Substitutions in a nanobody against a Panagrolaimus SXP/RAL-2 protein

The target was the SXP/RAL-2 family protein Ani s 5-like cation-binding domain-containing protein from Panagrolaimus.

Target sequence: MEMKLFVFFIFSTFVASKDLRLTKTIREEDFPFLLDVNEESKKEFTDVLFSWNITLTQKINLLDSWANKQSDGVKKDYEEWKSEVQGFINLMKTLHEKKTANYSAEAKLADQKFFEISQNDELTPQQKCEYFWNLYNFASEKVRNEAKLRSPSSYNCSEPPKFISKTFDIDHD

Starting nanobody, numbered sequentially along the chain: EVQLVESGGGLVQTGDSLRLSCAASGSISDPDPMAWFRQAPGKQRELVARVFGGESPDYADFAKVRFTISRDTAKQTVYLQMSSLRPEDTAVYYCAVLAKLDVYWGQGTQVTVSS

Here is the predicted structure of the unmutated complex.
């Protein structure tokens, strides 16, 4: 649950508006198809996965192109993994609608704007960070607490949070 | 797409009242949140008051007793009535709206409260 939730945030690139203390360290074992590729191919995958300046649509296209260069076994496992991530995203959307049904009108508006940002596949992680910051700053303390909005990280939106790089356990500067 | 025009700032004395106005133009819907922020020299911009989704206004602690935000949706205008002004209220006051995914800011209006 927590690992899939973190992968959801990476694909939706919403790291700043959730309580990241619940996010578990992501390891290579969380991507079993990476255990069967060389270090160069692994680095190509992770550089795309953690990219801060491309849209989710661009990211998916690049990861699909990466997978097409791999063995049949790796490609099959990647496609299964991608299908599981999509299923989890769809489940989280359904659970989210039920969870928020009893929010105040103000909290529902904040939550709707949050979800519009999160689900927009044509925004980069940097753009999402900026929009989440705007939403947080406009919300009252009451709305922030009810809708469970968290401030973006202390990092400016121009750079990915350092904890993302650290949580995947990949040596990147 | 959205323009905000602030007015009503100026130089006043301690204890005076002042009313700030912010007229919005462009594509703004009725529930879009609107707010007043202020920024004193050398300090970070801070919330003063907001109206969110047509619900009761929300105020920063320093503003709860002395300031009143109101909204005229027919005129697309938000007001900040400030009373019992103090030198500590000296700042540039900014109007803002969250329209769709973006924040639009006014140019700011200077409020200066002398001793």
């Amino acid at each position: 649950m927590e690992m899939k939730l973190f992968v959801f945030f990476i694909f939706s690139t919403f790291v700043a508006s959730k309580d990241l203390r619940l996010t578990k360290t992501i390891r290579e074992e969380d991507f079993p198809f990476l255990l069967d590729v060389n270090e160069e191919s692994k680095k190509e995958f992770t550089d795309v996965l953690f990219s801060w300046n491309i849209t989710l649509t661009q990211k998916i296209n690049l990861l699909d192109s990466w997978a097409n260069k791999q063995s049949d076994g790796v490609k099959k496992d990647y496609e299964e993994w991608k299908s599981e991530v999509q299923g989890f995203i769809n489940l989280m959307k359904t659970l989210h609608e039920k969870k928020t049904a009893n929010y105040s009108a103000e909290a529902k508006l904040a939550d709707q704007k949050f979800f519009e940002i999160s689900q927009n596949d044509e925004l980069t992680p940097q753009q999402k960070c900026e929009y989440f910051w705007n939403l947080y700053n406009f919300a009252s303390e009451k709305v922030r607490n009810e809708a469970k909005l968290r401030s973006p990280s202390s990092y400016n939106c121009s750079e990915p949070p350092k904890f993302i790089s650290k949580t995947f356990d990949i040596d990147h500067d | 797409e959205v323009q905000l025009v602030e007015s009503g700032g100026g130089l006043v004395q301690t204890g005076d009242s002042l009313r700030l106005s912010c007229a919005a133009s462009g594509s703004i819907s009725d529930p879009d949140p609107m707010a007043w922020f202020r920024q004193a020299p050398g300090k970070q911009r801070e919330l003063v008051a907001r109206v969110f989704g047509g619900e009761s206004p929300d105020y920063a602690d320093f503003a709860k007793v002395r300031f009143t935000i109101s909204r005229d949706t027919a005129k697309q205008t938000v007001y900040l009535q400030m009373s019992s002004l103090r030198p500590e209220d000296t700042a540039v006051y900014y109007c803002a709206v969250l329209a769709k995914l973006d924040v639009y800011w006014g140019q700011g209006t200077q409020v200066t409260v002398s001793s």

All structures and binding effects described here were computed, not measured.

Trial 1. F52K/L101Y/V103A altered CDR2 and CDR3 of the starting binder, which had no reliable placement on the target. The modelled interaction became much stronger, and this variant became the reference, the basis for further substitutions. Tyr101 lay against target Lys113, Ile117, Tyr131 and Leu135, hydrogen-bonding to Glu116 and, through its backbone, Asn134. Ala103 met target Asn134, while Lys52 had no consistent partner. The tyrosine plausibly anchored CDR3 on these helical residues, although no substitution was tested alone.

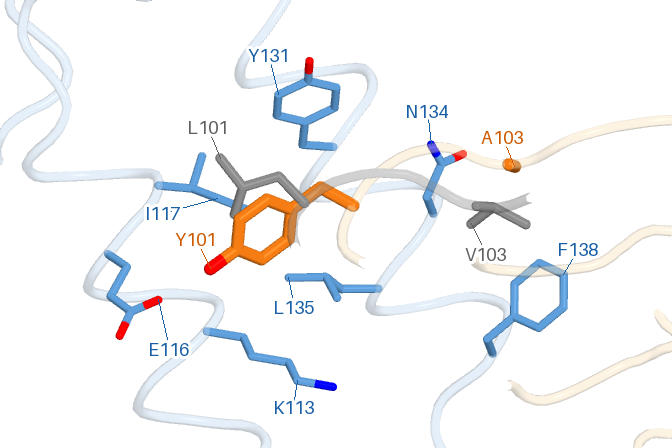
L101Y/V103A near target Lys113, Glu116, Ile117, Tyr131 and Asn134, with old side chains gray, new ones orange and target residues blue. These views use one predicted model apiece and draw its polar contacts as dashes; the description keeps to bonds found in a majority of the models.

Trial 2. L98N replaced a CDR3 leucine that rested on target Asn134, Leu135 and Phe138. It was predicted to weaken binding greatly. No dependable complex emerged, probably because a polar amide could not replace leucine against this largely hydrophobic patch.

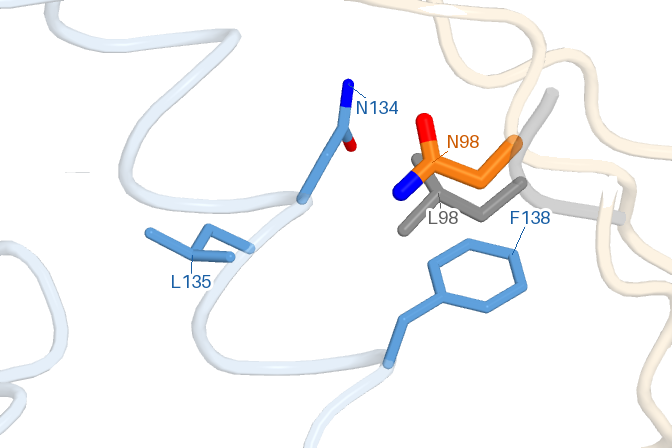
L98N beside target Asn134, Leu135 and Phe138.

Trial 3. P33V/R50S/D58K changed CDR1 Pro33 and CDR2 Arg50, both touching target Phe138, and CDR2 Asp58, touching target Ser140. Predicted binding was essentially unchanged, and the reference was kept. Val33 still met target Phe138, but Ser50 lost the arginine's packing and its hydrogen bond to that residue's backbone, and Leu98 left target Asn134. New salt bridges, from Lys58 to target Glu106 and binder Asp32 to target Lys113, may have compensated.

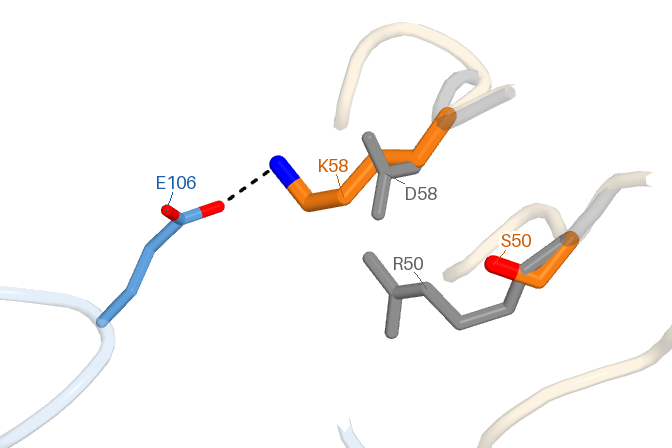
R50S/D58K near target Glu106, with the old binder superimposed on the new pose.

Trial 4. A103M lengthened a CDR3 side chain that touched target Asn134. The modelled interaction got much weaker, even though Met103 reached target Trp133 and Phe138 as well as Asn134. The added bulk may have kept the loop from seating closely.

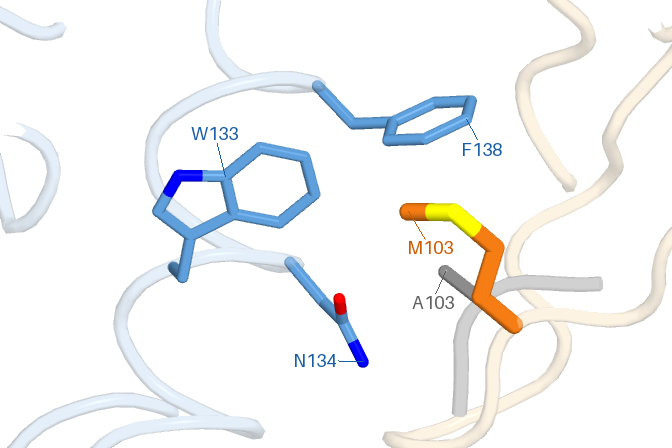
A103M with target Trp133, Asn134 and Phe138.

Trial 5. M34L/R50W/E55L replaced CDR1 Met34, which had no stable contact, Arg50 on target Phe138, and CDR2 Glu55, near the like-charged target Glu106. Predicted binding weakened sharply, and the binder could not be placed reliably. A rigid tryptophan may have fitted poorly where arginine had lain, but its effect was not isolated.

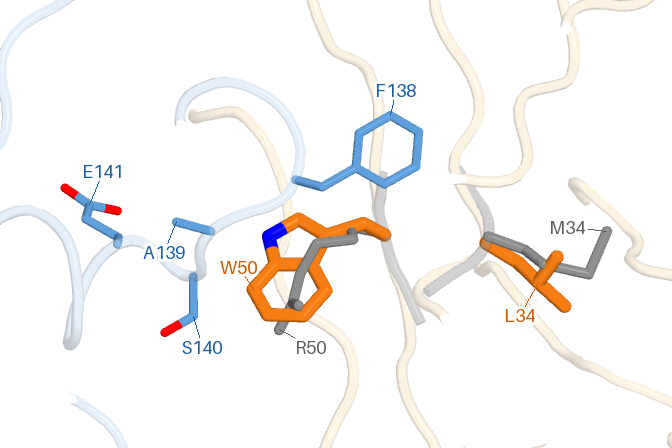
M34L/R50W overlaid on the earlier pose, near target Phe138, Ala139 and Ser140.

Trial 6. S56D/K100S/Y101L/A103I altered the non-contacting CDR2 Ser56, CDR3 Lys100, which grazed target Leu135, Tyr101 in its site around target Ile117, and Ala103 on target Asn134. The set was predicted to weaken binding severely and left no clear binding mode. Loss of the aromatic ring and crowding at position 103 were both plausible causes.

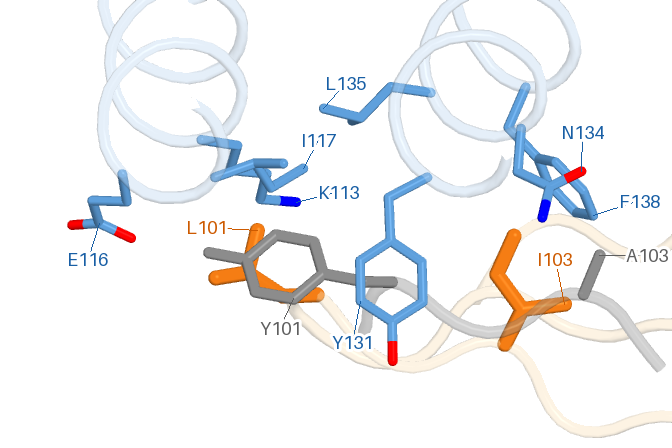
Y101L/A103I near target Ile117, Tyr131, Asn134 and Leu135.

Trial 7. R50K/E55N/D102S replaced Arg50, hydrogen-bonded to the target Phe138 backbone, Glu55 near target Glu106, and CDR3 Asp102, which brushed target Tyr131 and Asn134. A much weaker modelled interaction resulted. Lys50 touched target Phe138 and Ala139 without the hydrogen bond, Asn55 had no lasting partner, and Ser102 stayed marginal. Losing that bond may have mattered more without the new salt bridges of trial 3.

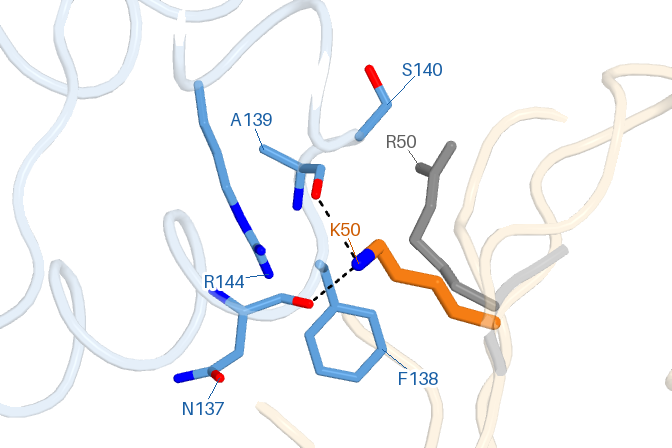
R50K beside target Phe138, Ala139 and Ser140.

Trial 8. A96F enlarged a CDR3 alanine lying against target Phe138. Predicted binding became far weaker, with no well-defined complex. The target's ring probably needed the space that alanine left open.

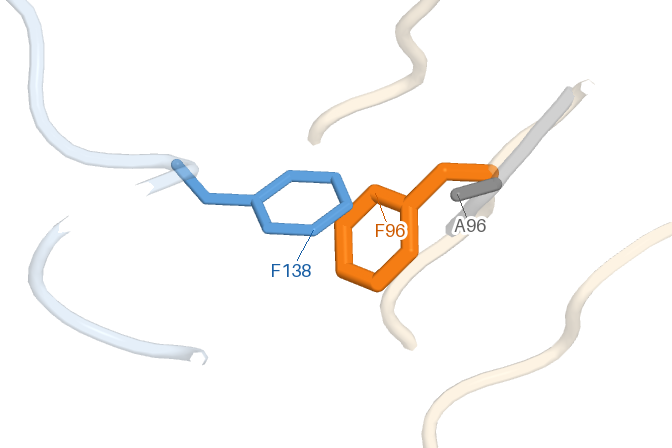
A96F overlaid on the earlier pose, with target Phe138.

Trial 9. P33Y exchanged the CDR1 proline touching target Phe138. It was predicted to strengthen binding and entered the reference. Tyr33 kept that contact, while binder Arg50 gained a salt bridge to target Glu106, although binder Asp58 also came near that acid. Aromatic packing and the new charge pair may both have helped.

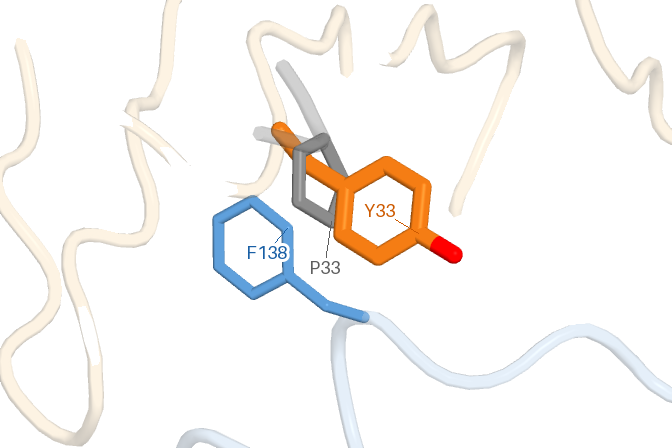
P33Y beside target Phe138.

Trial 10. L98I/Y101M/D102F changed Leu98 on target Asn134 and Phe138, Tyr101 around target Ile117, and Asp102 at the edge of target Tyr131. The modelled interaction got far weaker, and the binder's position became uncertain. All the new residues were hydrophobic, suggesting that this loop also needed particular side-chain shapes.

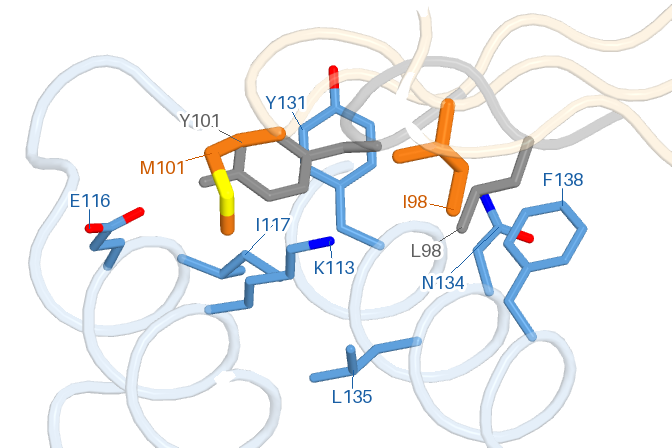
L98I/Y101M near target Ile117, Tyr131, Leu135 and Phe138.

Trial 11. Y33P/S56P/K100S/D102P restored the proline at target Phe138 and replaced the non-contacting Ser56, along with Lys100 and Asp102, which only skimmed the target helix. The modelled interaction strengthened, making this the reference. The binder shifted, and Pro102 settled against target Glu130 and Tyr131. Pro33 and Arg50 touched target Phe138, and framework Phe37 and Arg45 reached target Trp133 and Tyr155, respectively. Pro56 and Ser100 had no stable partners, and the bonds from Arg50 to target Glu106 and Tyr101 to target Glu116 were lost. Broader packing apparently outweighed these losses.

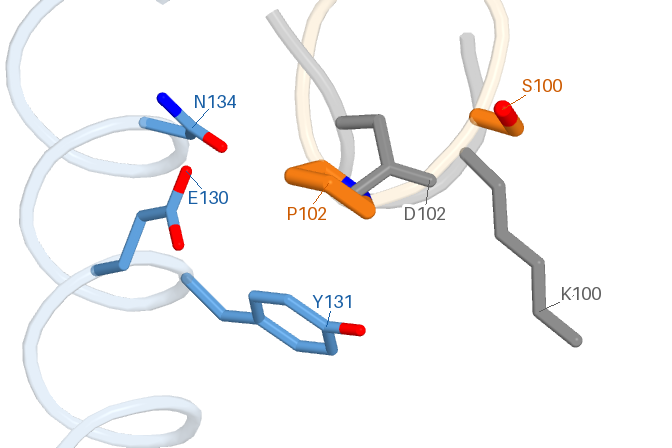
K100S/D102P near target Glu130, Tyr131 and Asn134.

Trial 12. E55T/D58S/Y101I replaced Glu55 near target Glu106, Tyr101 around target Ile117, and Asp58, which touched target Ser140 and hydrogen-bonded to the Glu141 backbone. The combination was predicted to weaken binding greatly. No reliable complex remained, perhaps because both CDR2 and CDR3 lost footholds.

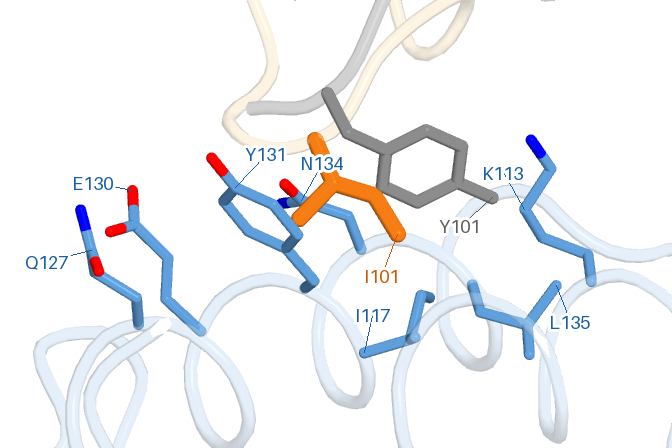
Y101I overlaid on the earlier pose, near target Lys113, Ile117 and Tyr131.

Trial 13. P102D reverted only the proline lying on target Glu130 and Tyr131. The modelled interaction got weaker, so Pro102 stayed. Asp102 hydrogen-bonded to target Tyr131, and Tyr101 regained its bonds to target Glu116 and Asn134. However, Asn134 lost its packing with binder Tyr101 and its backbone hydrogen bond with binder Ala103. Proline probably helped by stiffening the loop and avoiding a negative charge near target Glu130.

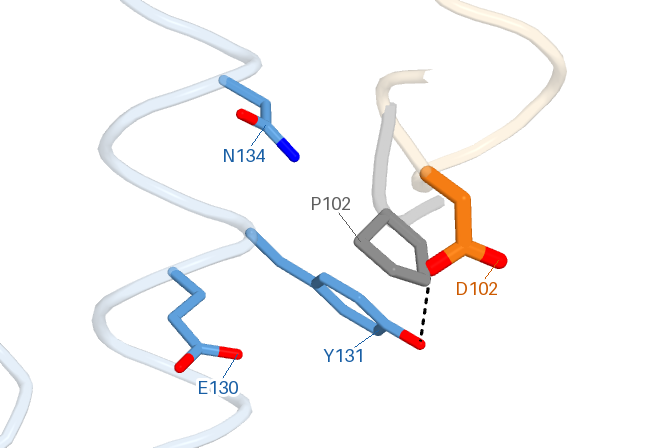
P102D with target Glu130, Tyr131 and Asn134.

Trial 14. P33I/D58N/A96L altered Pro33 and Ala96, both on target Phe138, and Asp58 at target Ser140 and Glu141. Predicted binding weakened steeply, leaving no trustworthy placement. Crowding at position 96 would agree with trial 8, though the other substitutions may have contributed.

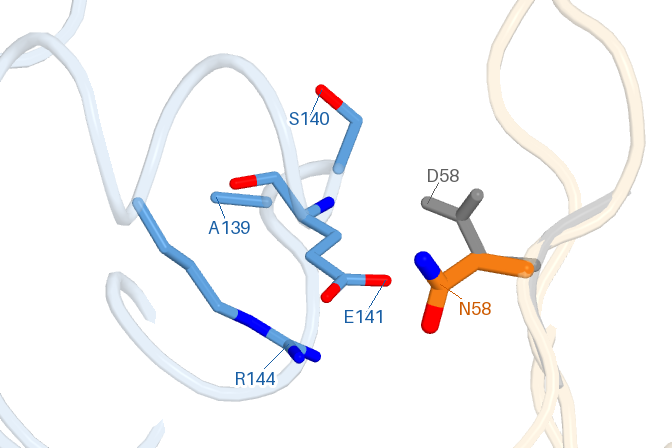
D58N overlaid on the earlier pose, near target Ser140, Glu141 and Arg144.

Trial 15. K52R/Y101F/A103T changed Lys52, which grazed target Glu106, Tyr101 around target Ile117, and Ala103, which contacted target Asn134 and Phe138. The modelled interaction became much weaker, without a settled binding mode. Either the tyrosine hydroxyl or alanine's small size may have mattered, but the effects could not be separated.

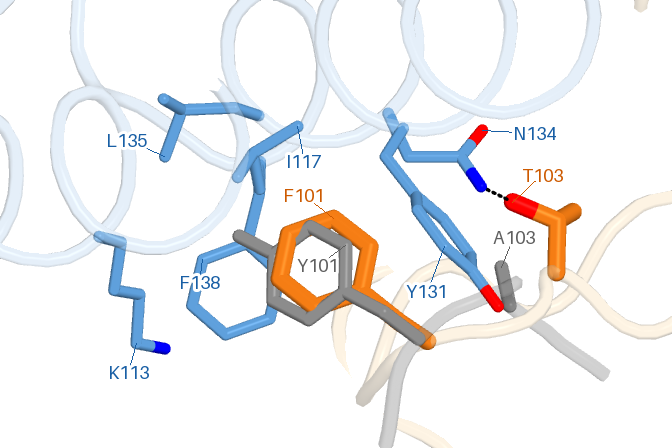
Y101F/A103T near target Ile117, Tyr131, Asn134 and Phe138.

Trial 16. P33I/E55T/P57K replaced Pro33 on target Phe138, Glu55 near target Glu106, and the non-contacting CDR2 Pro57. Together they were predicted to weaken binding severely, and no dependable complex was obtained. The former contacts did not explain so large a loss.

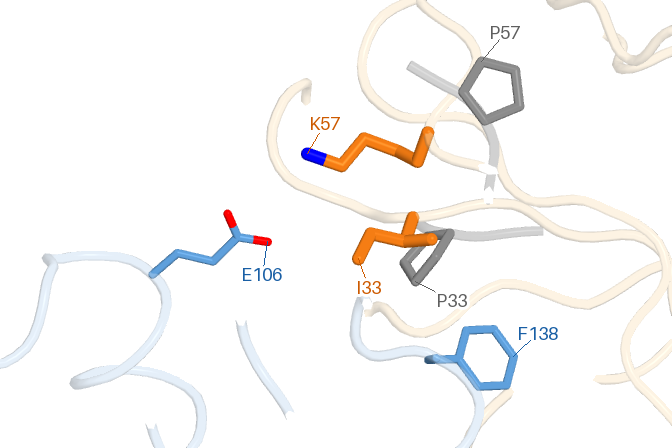
P33I/P57K with target Glu106 and Phe138.

Trial 17. E55T/D58S/A99I/Y101I repeated the substitutions of trial 12, facing target Glu106, Ser140 and Ile117, and also replaced the non-contacting CDR3 Ala99. The modelled interaction was far weaker than that of the reference. Ile101 kept most of the tyrosine's neighbors but lost target Asn134, and Thr55, Ser58 and Ile99 had no consistent partners. Binder Arg45 left target Tyr155, and Arg50 left target Ala139 and Ser140, suggesting a loosened hold on the target's loops.

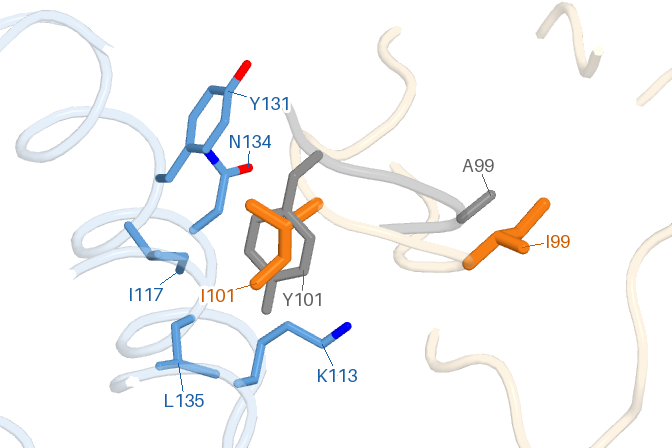
A99I/Y101I near target Lys113, Ile117, Tyr131, Asn134 and Leu135.

The best design overall came from trial 11 and carried F52K/S56P/K100S/L101Y/D102P/V103A. It was predicted to bind much more strongly than the starting nanobody, with moderate confidence in the modelled interface.

Final sequence: EVQLVESGGGLVQTGDSLRLSCAASGSISDPDPMAWFRQAPGKQRELVARVKGGEPPDYADFAKVRFTISRDTAKQTVYLQMSSLRPEDTAVYYCAVLASYPAYWGQGTQVTVSS

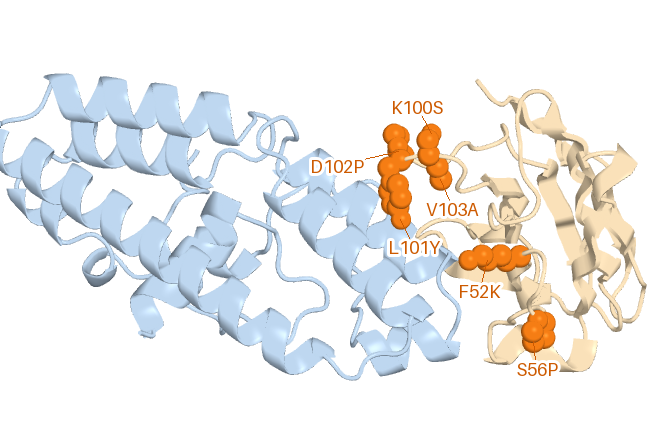
The final complex, with the target pale blue, the binder pale orange and side chains that differ from the start as orange spheres.

The predictions favored a binder that surrounded target Phe138, using Pro33, Ala35, Phe37, Arg50, Ala96, Leu98 and Ala103. Small side chains suited positions 96 and 103, and hydrophobic leucine suited 98, while 33 accepted proline or tyrosine. Along the target's helices, they favored tyrosine at 101 against Lys113, Ile117, Tyr131, Asn134 and Leu135, although that position was never varied alone, and proline at 102 against Glu130 and Tyr131. Binder Arg50 and Asp58 supplied hydrogen bonds to the target backbone at Phe138 and Glu141, and replacing them was tolerated only in a variant that gained salt bridges. Framework Phe37, Arg45 and Trp105 covered target Trp133 and Tyr155. The predictions argued against bulk at 96 or 103, a polar residue at 98, and trading the packing of Pro102 for an aspartate's hydrogen bond.